# Nanobody substitutions at the interface with ribosomal protein bS20

The target is bS20, a protein of the small subunit of the bacterial ribosome. The site is mostly helical, with hydrophobic patches set among arginines and lysines. Every structure here is computed, and each effect on binding comes from a calculation rather than an experiment.

Target sequence: MANIKSQIKRIRTNERRRLRNQSVKSSLRTAIRGFREAVDAGDKDKASELLHATSRKLDKAASKGVIHPNQAANKKSALALALNKL

Starting nanobody sequence: QVQLQESGGGLVQAGGSLRLSCAASGRTFSLFAMGWYRQAPGKEREFVATIFGRGSTNYADSVKGRFTISRDNAKNTVYLQMNSLKPEDTAVYYCAAYDLGDDDDDDDFLGARNYWGQGTQVTVSS

Modelled complex:
């Protein structure tokens, strides 16, 4: 018979990880949205500021295992391209 | 998932005008920006113009004041009006589209995809 205490501990650990991952992803989406709005407004100084802040968030999310490092690298590259020209 | 079709290229005398069109089809709802690049023989592909979702634009210095990029969102079509054409504008012109993913989708907000058309030849004779 499975250890009930061990099963409960695994469920709680998985739920904490899920909530953290959701929170980190929500923060990333908000940052990316702010960047897109700055670019759409033609505000290059603000978009550059937000690019750097968003890049730090992407790197941190990758180091926490919330997203894959390749996803972080690809997204940073795409945001930089959008800032510069296309 | 996105297809780009350029049209409007051709042969024109220096000082003339041409209007290029680029129609996007397929899954276009997440396109962030569209633009034009060009490649002359023996040269690398270079940036010409970009138009973003809310209509802000950017141009290469070499075309400012002569070229105008515009968009019809209902048709997912981008235009490049090219006036006062010079022989050095001779190139294959490529439409480009950029997809930065859907900000509201947990599975797509990290998306980043670039699309290219097949190109249309513009030749400006002296």
């Amino acid at each position: 018979m499975a250890n009930i205490k061990s099963q409960i501990k695994r469920i709680r650990t998985n739920e904490r990880r899920r909530l953290r991952n959701q929170s980190v992803k929500s923060s990333l989406r908000t940052a990316i949205r702010g960047f897109r709005e700055a670019v759409d407004a033609g505000d290059k100084d603000k978009a550059s500021e937000l690019l750097h802040a968003t890049s730090r968030k992407l790197d941190k999310a990758a180091s926490k295992g919330v997203i894959h490092p390749n996803q972080a690298a690809n997204k940073k590259s795409a945001l930089a391209l959008a800032l510069n020209k296309l | 998932q996105v297809q780009l079709q350029e049209s409007g290229g051709g042969l024109v005398q220096a000082g003339g005008s041409l209007r290029l069109s680029c129609a996007a089809s397929g899954r276009t709802f997440s396109l962030f920006a569209m633009g034009w690049y060009r490649q002359a023989p023996g040269k690398e592909r270079e940036f010409v113009a970009t138009i973003f979702g809310r209509g802000s634009t950017n141009y290469a210095d070499s075309v400012k004041g002569r070229f105008t990029i515009s968009r019809d969102n209902a048709k997912n079509t981008v235009y490049l009006q090219m006036n006062s054409l010079k022989p050095e504008d001779t190139a294959v012109y490529y439409c480009a589209a950029y997809d930065l993913g859907d900000d509201d989708d947990d599975d797509d907000f990290l998306g980043a995809r670039n699309y290219w058309g097949q190109g249309t030849q513009v030749t400006v004779s002296s």

Residues are numbered sequentially along each chain, not by an antibody scheme. Each step makes one substitution in the template, the best nanobody so far, and is compared with it. CDR1, CDR2 and CDR3 are the nanobody's binding loops.

## CDR3 along the target's helices

What happens on changing glycine 111 to lysine? The glycine's backbone forms a hydrogen bond with target Lys75. The modelled interface improves greatly, and Lys111 joins the template. The lysine makes the same backbone bond, so the contacts do not explain the gain.

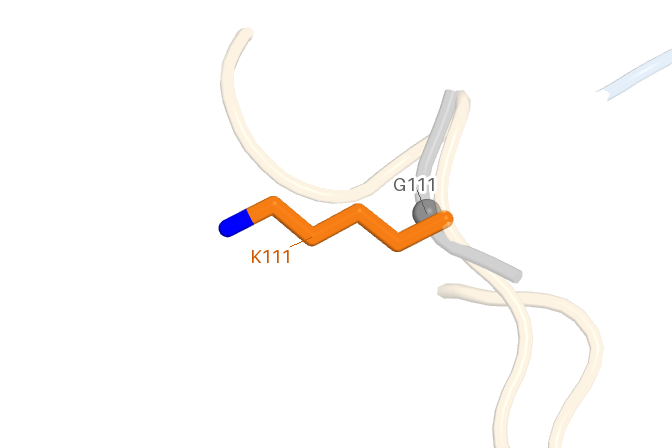
Glycine 111 to lysine, with old in gray and new in orange; target residues, blue in the close-ups, are too distant to appear here. Only one of the repeated predictions is pictured each time, with dashes for its possible hydrogen bonds; a bond that most other predictions lack is treated as absent in the text.

How does alanine 112 to leucine fare? The alanine only grazes target Ala78. The calculation strongly disfavors leucine, and the alanine stays. The variant cannot be placed reliably on the target, perhaps because a larger side chain lacks room against this helix.

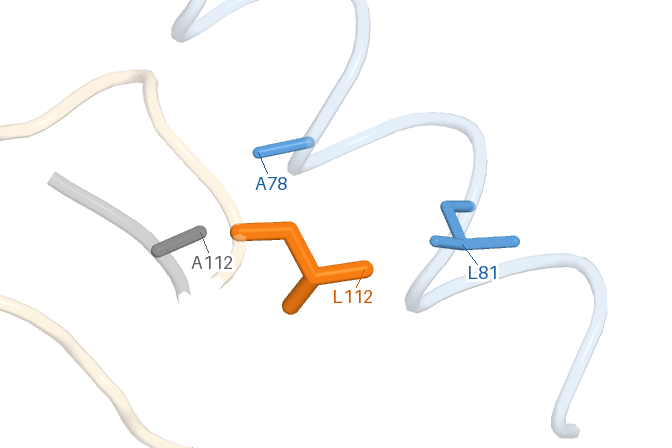
Alanine 112 to leucine, overlaid on the template's pose, with target Ala78 and Leu81.

What about lysine 111 to valine? The lysine bonds to target Lys75 through its backbone. The predicted effect is strongly negative, so Lys111 remains. Valine keeps that bond, but binder Tyr98 loses its packing on target Lys85, while binder Phe47 and Asp103 gain contacts with target Lys85 and Arg33, respectively. Unlike glycine or lysine, valine branches next to the backbone, which may strain the loop.

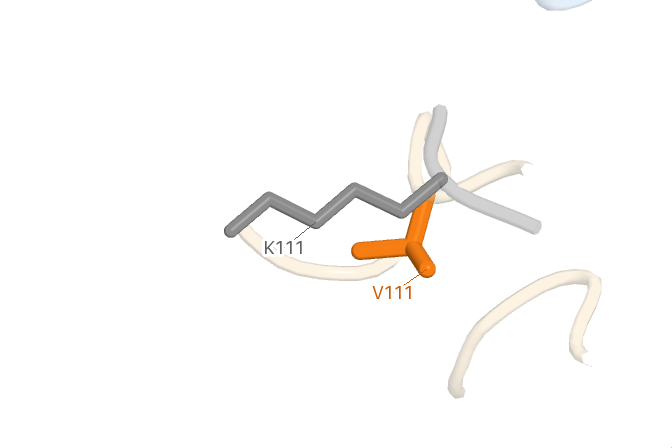
Lysine 111 to valine, with no target residue near enough to draw.

What does tyrosine 98 to phenylalanine do? The tyrosine rests on target Leu81, Ala82 and Lys85 and hydrogen-bonds to the backbone of Ala78. The modelled interface deteriorates, and the template keeps tyrosine. Phenylalanine retains only the Lys85 contact, and binder Phe32, Asn58 and Leu110 each lose a contact too. The hydroxyl probably anchors the ring against the helix.

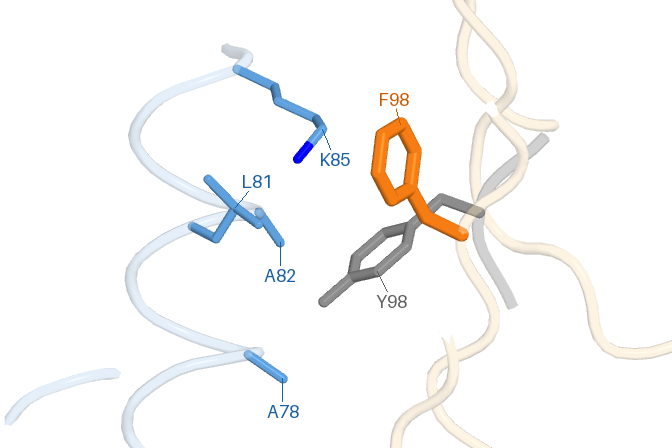
Tyrosine 98 to phenylalanine, beside target Ala78, Leu81, Ala82 and Lys85.

How does the model respond to aspartate 104 to serine? The aspartate forms a salt bridge with target Arg33. By the model, the variant is far less likely to bind, and it is set aside. Serine finds no lasting contact. Binder Asp103 now pairs with Arg33, but this apparently cannot make up for removing a negative charge from beside a basic surface.

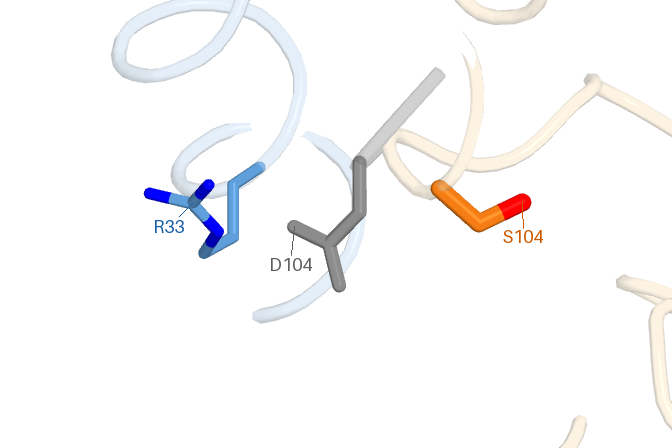
Aspartate 104 to serine, with target Arg33.

## CDR2 and the surface around target Val39

What follows from phenylalanine 52 to tyrosine? The phenylalanine lies against target Val39, Lys85 and Leu86. The substitution is disfavored by the calculation and is not kept. Tyrosine still touches Val39, but trades the other two for packing on target Ala82 and a bond to its backbone. Binder Tyr37 and Tyr98 lose hydrogen bonds, and Ser56 switches partners. Satisfying the added hydroxyl seems to pull the ring from its hydrophobic seat.

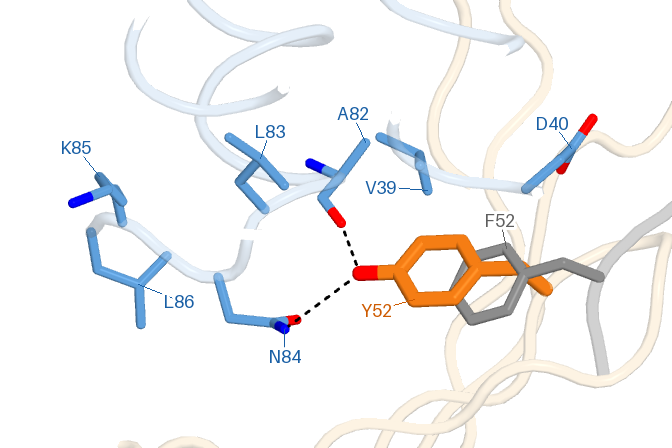
Phenylalanine 52 to tyrosine, among target residues including Val39, Ala82, Lys85 and Leu86.

What is the effect of serine 56 to histidine? The serine hydrogen-bonds to the backbone of target Asp40. The modelled interface is essentially unchanged in quality, and serine stays. Histidine leans on Gly42 in a target loop, while binder Tyr37 and Asn58 lose contacts with target Lys85 and Leu86, respectively. The new packing may offset those losses.

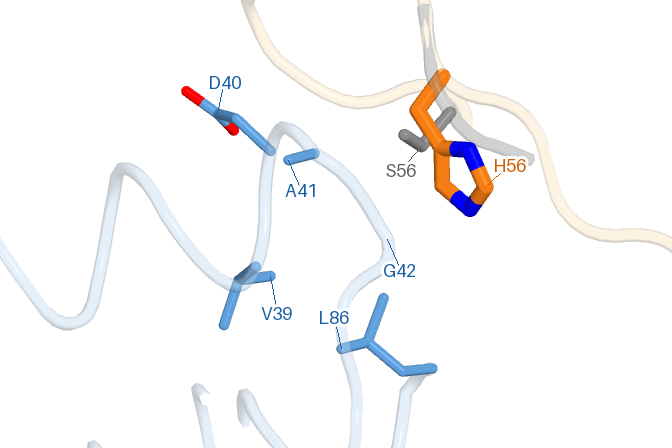
Serine 56 to histidine, near target Val39 through Gly42 and Leu86.

And phenylalanine 52 to leucine? The template's ring still spans target Val39, Lys85 and Leu86. Here the modelled interface deteriorates sharply, so Phe52 is retained. No dependable bound arrangement emerges. Leucine is also hydrophobic, but taken with the tyrosine result, this suggests a need for a broad, flat ring without a polar tip.

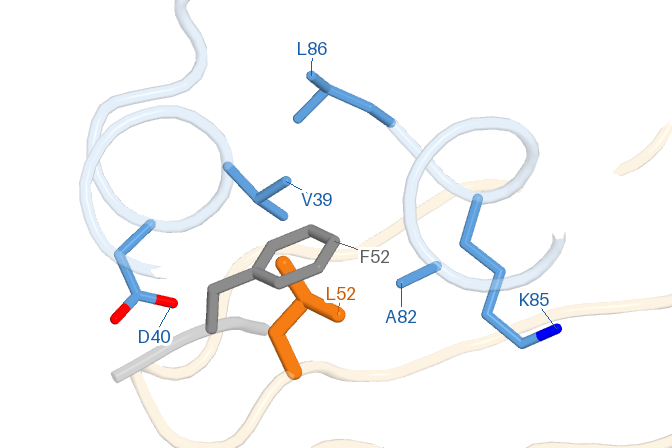
Phenylalanine 52 to leucine, with target Val39, Asp40, Ala82, Lys85 and Leu86.

## The middle of CDR3

What comes of aspartate 106 to proline? The aspartate pairs with the positive charge of target Arg29. The predicted effect is negative, leaving the template as it is. Proline merely brushes Arg29, and binder Tyr37 loses its hydrogen bond to target Lys85. The missing salt bridge is the likely cost, though proline's rigid backbone may contribute.

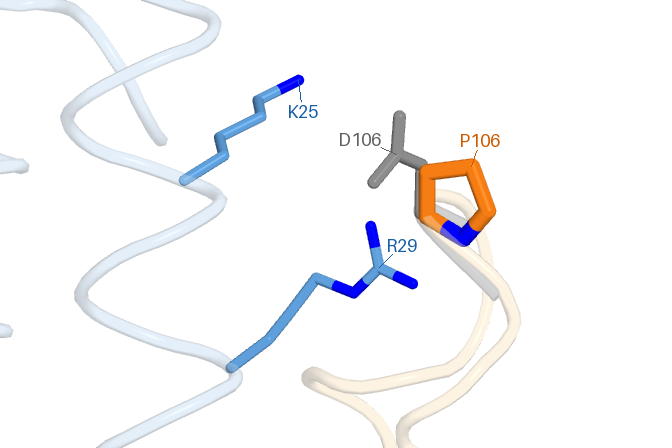
Aspartate 106 to proline, beside target Lys25 and Arg29.

How does leucine 100 to tyrosine compare? The leucine nestles among target Phe35, Arg36, Ala78 and Leu79, with its backbone bonded to Lys75. Tyrosine is heavily disfavored by the calculation and is dropped. The model cannot settle on a placement for the variant, plausibly because a long, rigid ring overfills the space between the helices.

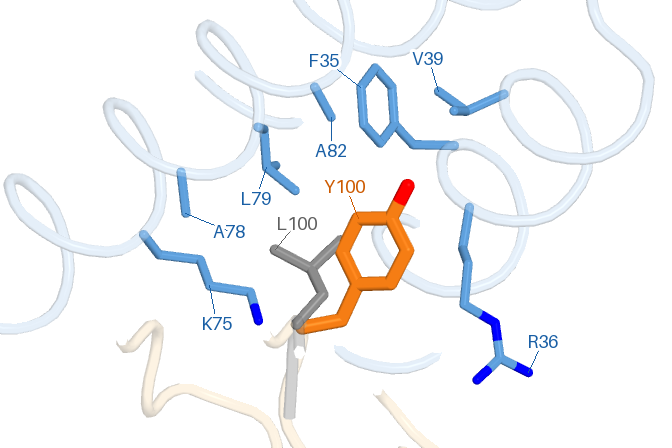
Leucine 100 to tyrosine, among target residues including Phe35, Arg36, Ala78 and Leu79.

What does leucine 110 to tryptophan bring? This leucine touches target Ile67, Gln71 and Lys75. The model finds the variant much less likely to bind, so Leu110 stays. Its position on the target is uncertain, leaving no new contacts to interpret. The double ring may be too bulky for the patch that leucine covers.

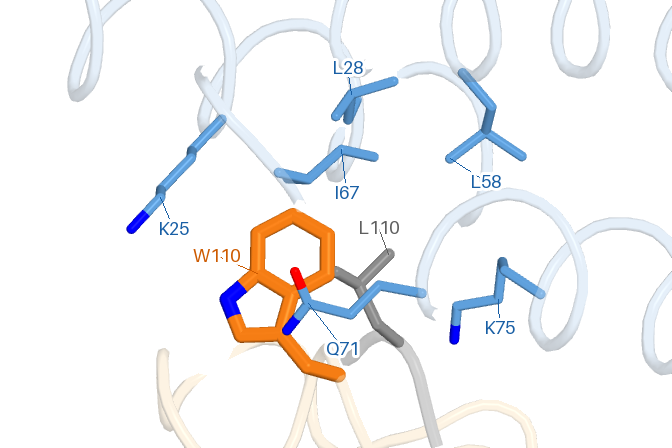
Leucine 110 to tryptophan, with target residues including Ile67, Gln71 and Lys75.

What about leucine 100 to arginine? The leucine occupies the largely nonpolar space lined by target Phe35, Arg36, Ala78 and Leu79. The predicted effect is large and negative, and leucine remains. The model gives no trustworthy complex. Arginine would probably bury a positive charge near target Arg36 and Lys75, and like tyrosine it is longer and more polar than leucine.

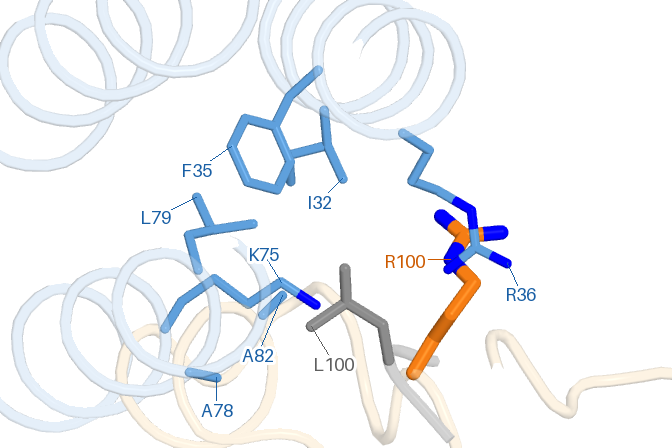
Leucine 100 to arginine, overlaid on the template's pose, with target residues including Phe35, Arg36 and Lys75.

How does phenylalanine 109 to tyrosine turn out? The ring lies along target Lys25, Leu28, Arg29 and Ile32, and the backbone bonds to target Lys75. The calculation has no real preference, so Phe109 is kept. Tyrosine preserves all of these contacts except Lys25, while binder Tyr37 loses its bond to target Lys85. The shared ring seems to do the work, with room for a hydroxyl.

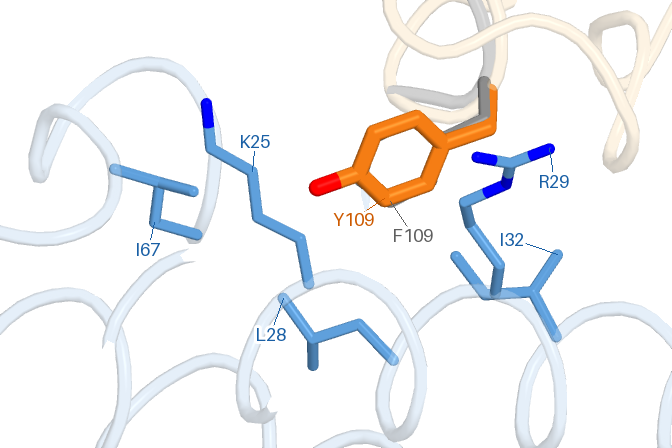
Phenylalanine 109 to tyrosine, with target Lys25, Leu28, Arg29, Ile32 and Ile67.

## CDR1 and the neighboring loops

What results from phenylalanine 32 to valine? The phenylalanine contacts target Arg36, Val39 and Ala82. The modelled interface deteriorates greatly, and valine is not adopted. It reaches only Arg36. Binder Ser30 and Arg54 gain contacts, while Ser56, Asn58 and Leu100 each lose one. Valine appears too short to cover the nonpolar patch at target Val39 and Ala82.

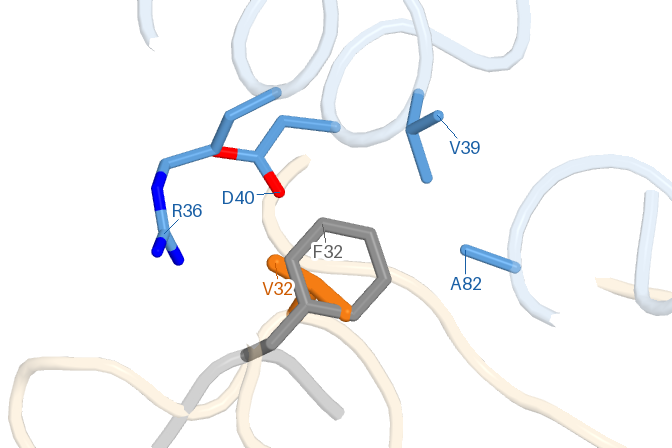
Phenylalanine 32 to valine, facing target Arg36, Val39, Asp40 and Ala82.

What does alanine 33 to serine do? The alanine has no consistent contact with the target. The predicted effect is positive, and Ser33 enters the template. Serine lightly touches target Lys85. The backbone of binder Ser30 gains a hydrogen bond to target Arg36, while binder Asn58 stops packing on target Leu86. The benefit may be indirect, through a small adjustment of CDR1.

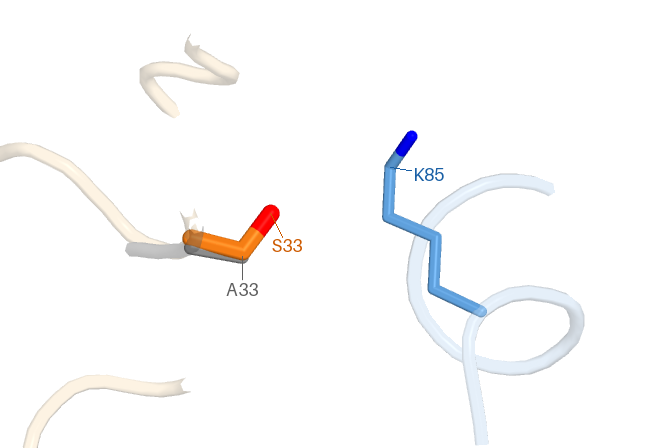
Alanine 33 to serine, near target Lys85.

With Ser33 in place, how does tyrosine 98 to phenylalanine fare? The tyrosine now packs against target Ala78, Leu81, Ala82 and Lys85, and still bonds to the Ala78 backbone. The variant is less likely to bind, by the model, so Tyr98 stays. Phenylalanine keeps the packing but lacks the bond, and binder Ser30 and Leu100 lose contacts with target Arg36 and Phe35, respectively. A loss in both templates strengthens the inference that the hydroxyl matters.

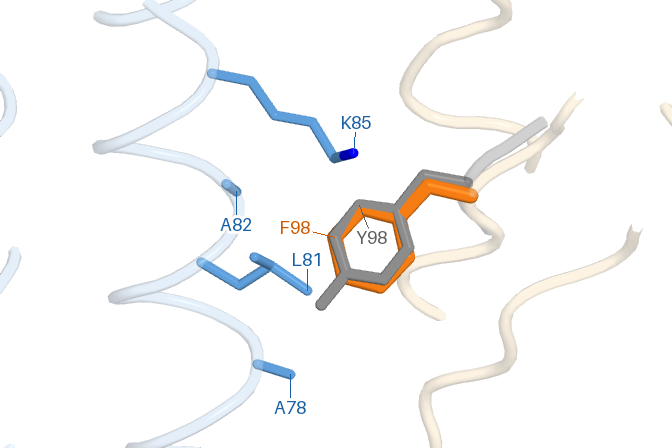
Tyrosine 98 to phenylalanine, with target Ala78, Leu81, Ala82 and Lys85.

What happens with glycine 101 to alanine? The glycine makes a backbone hydrogen bond to target Arg36. Alanine is strongly disfavored by the calculation, and glycine remains. The variant has no reliable docked position. The loop may need a backbone shape that glycine adopts easily and an added methyl group resists.

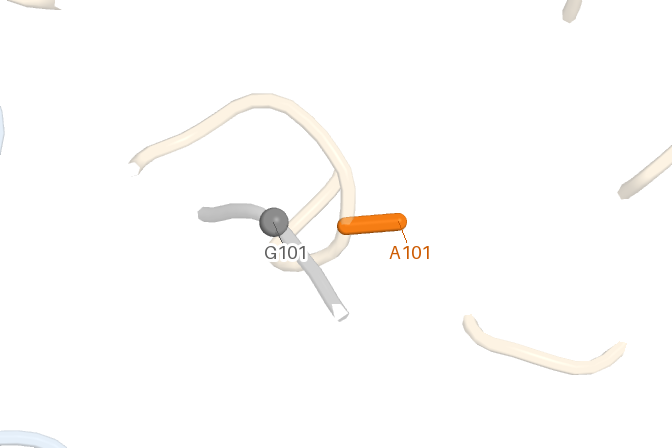
Glycine 101 to alanine, overlaid on the template's pose, with no target residue close enough to show.

And glycine 53 to serine? This CDR2 glycine has only a glancing contact with target Asp40. The predicted effect is strongly negative, so the template is unchanged. Serine gains a hydrogen bond to Asp40, but binder Tyr37 and Leu100 lose contacts with target Lys85 and Phe35, respectively. Fitting a side chain here may disturb the interface more than the new bond repays.

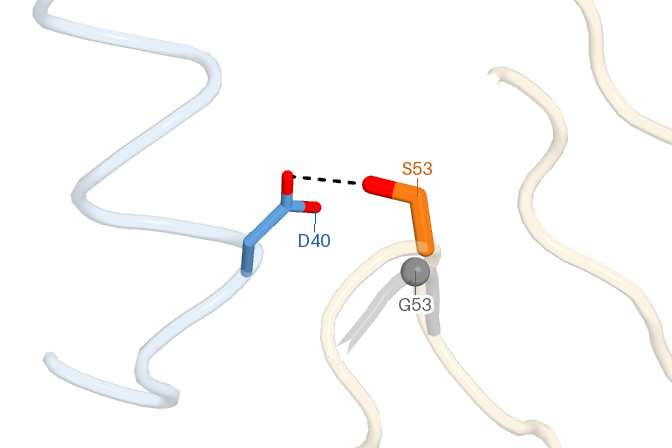
Glycine 53 to serine, beside target Asp40.

What comes of phenylalanine 32 to leucine? The ring sits against target Arg36, Val39 and Ala82. The modelled interface improves, and Leu32 is carried forward. Leucine holds Val39 and Ala82 but lets go of Arg36, and binder Tyr37 loses its bond to target Lys85. Valine, tried before Ser33 is added, keeps only Arg36, which suggests that a good fit on Val39 and Ala82 is what counts.

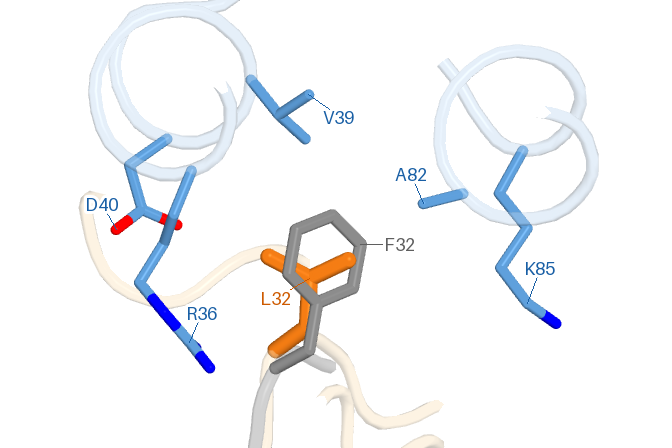
Phenylalanine 32 to leucine, with target Arg36, Val39, Asp40, Ala82 and Lys85.

## The whole interface

The best design combines glycine 111 to lysine, alanine 33 to serine and phenylalanine 32 to leucine. Its interface is predicted with confidence, and by the model it is far more likely to bind than the starting nanobody.

Final nanobody sequence: QVQLQESGGGLVQAGGSLRLSCAASGRTFSLLSMGWYRQAPGKEREFVATIFGRGSTNYADSVKGRFTISRDNAKNTVYLQMNSLKPEDTAVYYCAAYDLGDDDDDDDFLKARNYWGQGTQVTVSS

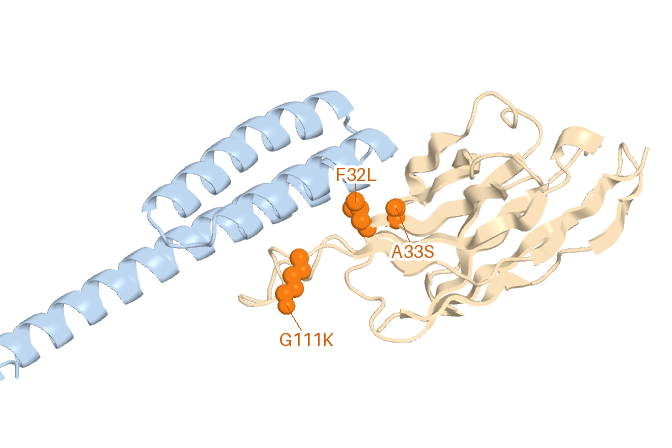
The final complex, with the target in pale blue, the nanobody in pale orange and the substituted side chains as orange spheres.

What does this target want from a binder? The predictions favor closely fitted hydrophobic side chains: Leu32 on target Val39 and Ala82, Phe52 across target Val39, Lys85 and Leu86, Leu100 between the helices, and Leu110 by target Ile67. Binder position 109 accepts either phenylalanine or tyrosine, whereas position 98 prefers tyrosine, whose hydroxyl can bond to the target's backbone.

Around this core, the calculation favors acidic Asp104 and Asp106 opposite target Arg33 and Arg29, and binder Asp103 also pairs with target Arg36. The CDR3 backbone bonds to target Arg36 and Lys75. Binder Lys111 and Ser33 are preferred even though their side chains make little or no direct contact.

The predictions argue against enlarging binder Leu100, Leu110 or Ala112, replacing Gly53 or Gly101, removing the charge at 104 or 106, or placing valine at 32 or 111. They also caution against judging a substitution by one new hydrogen bond: Tyr52 and Ser53 each add one, yet the modelled interface deteriorates.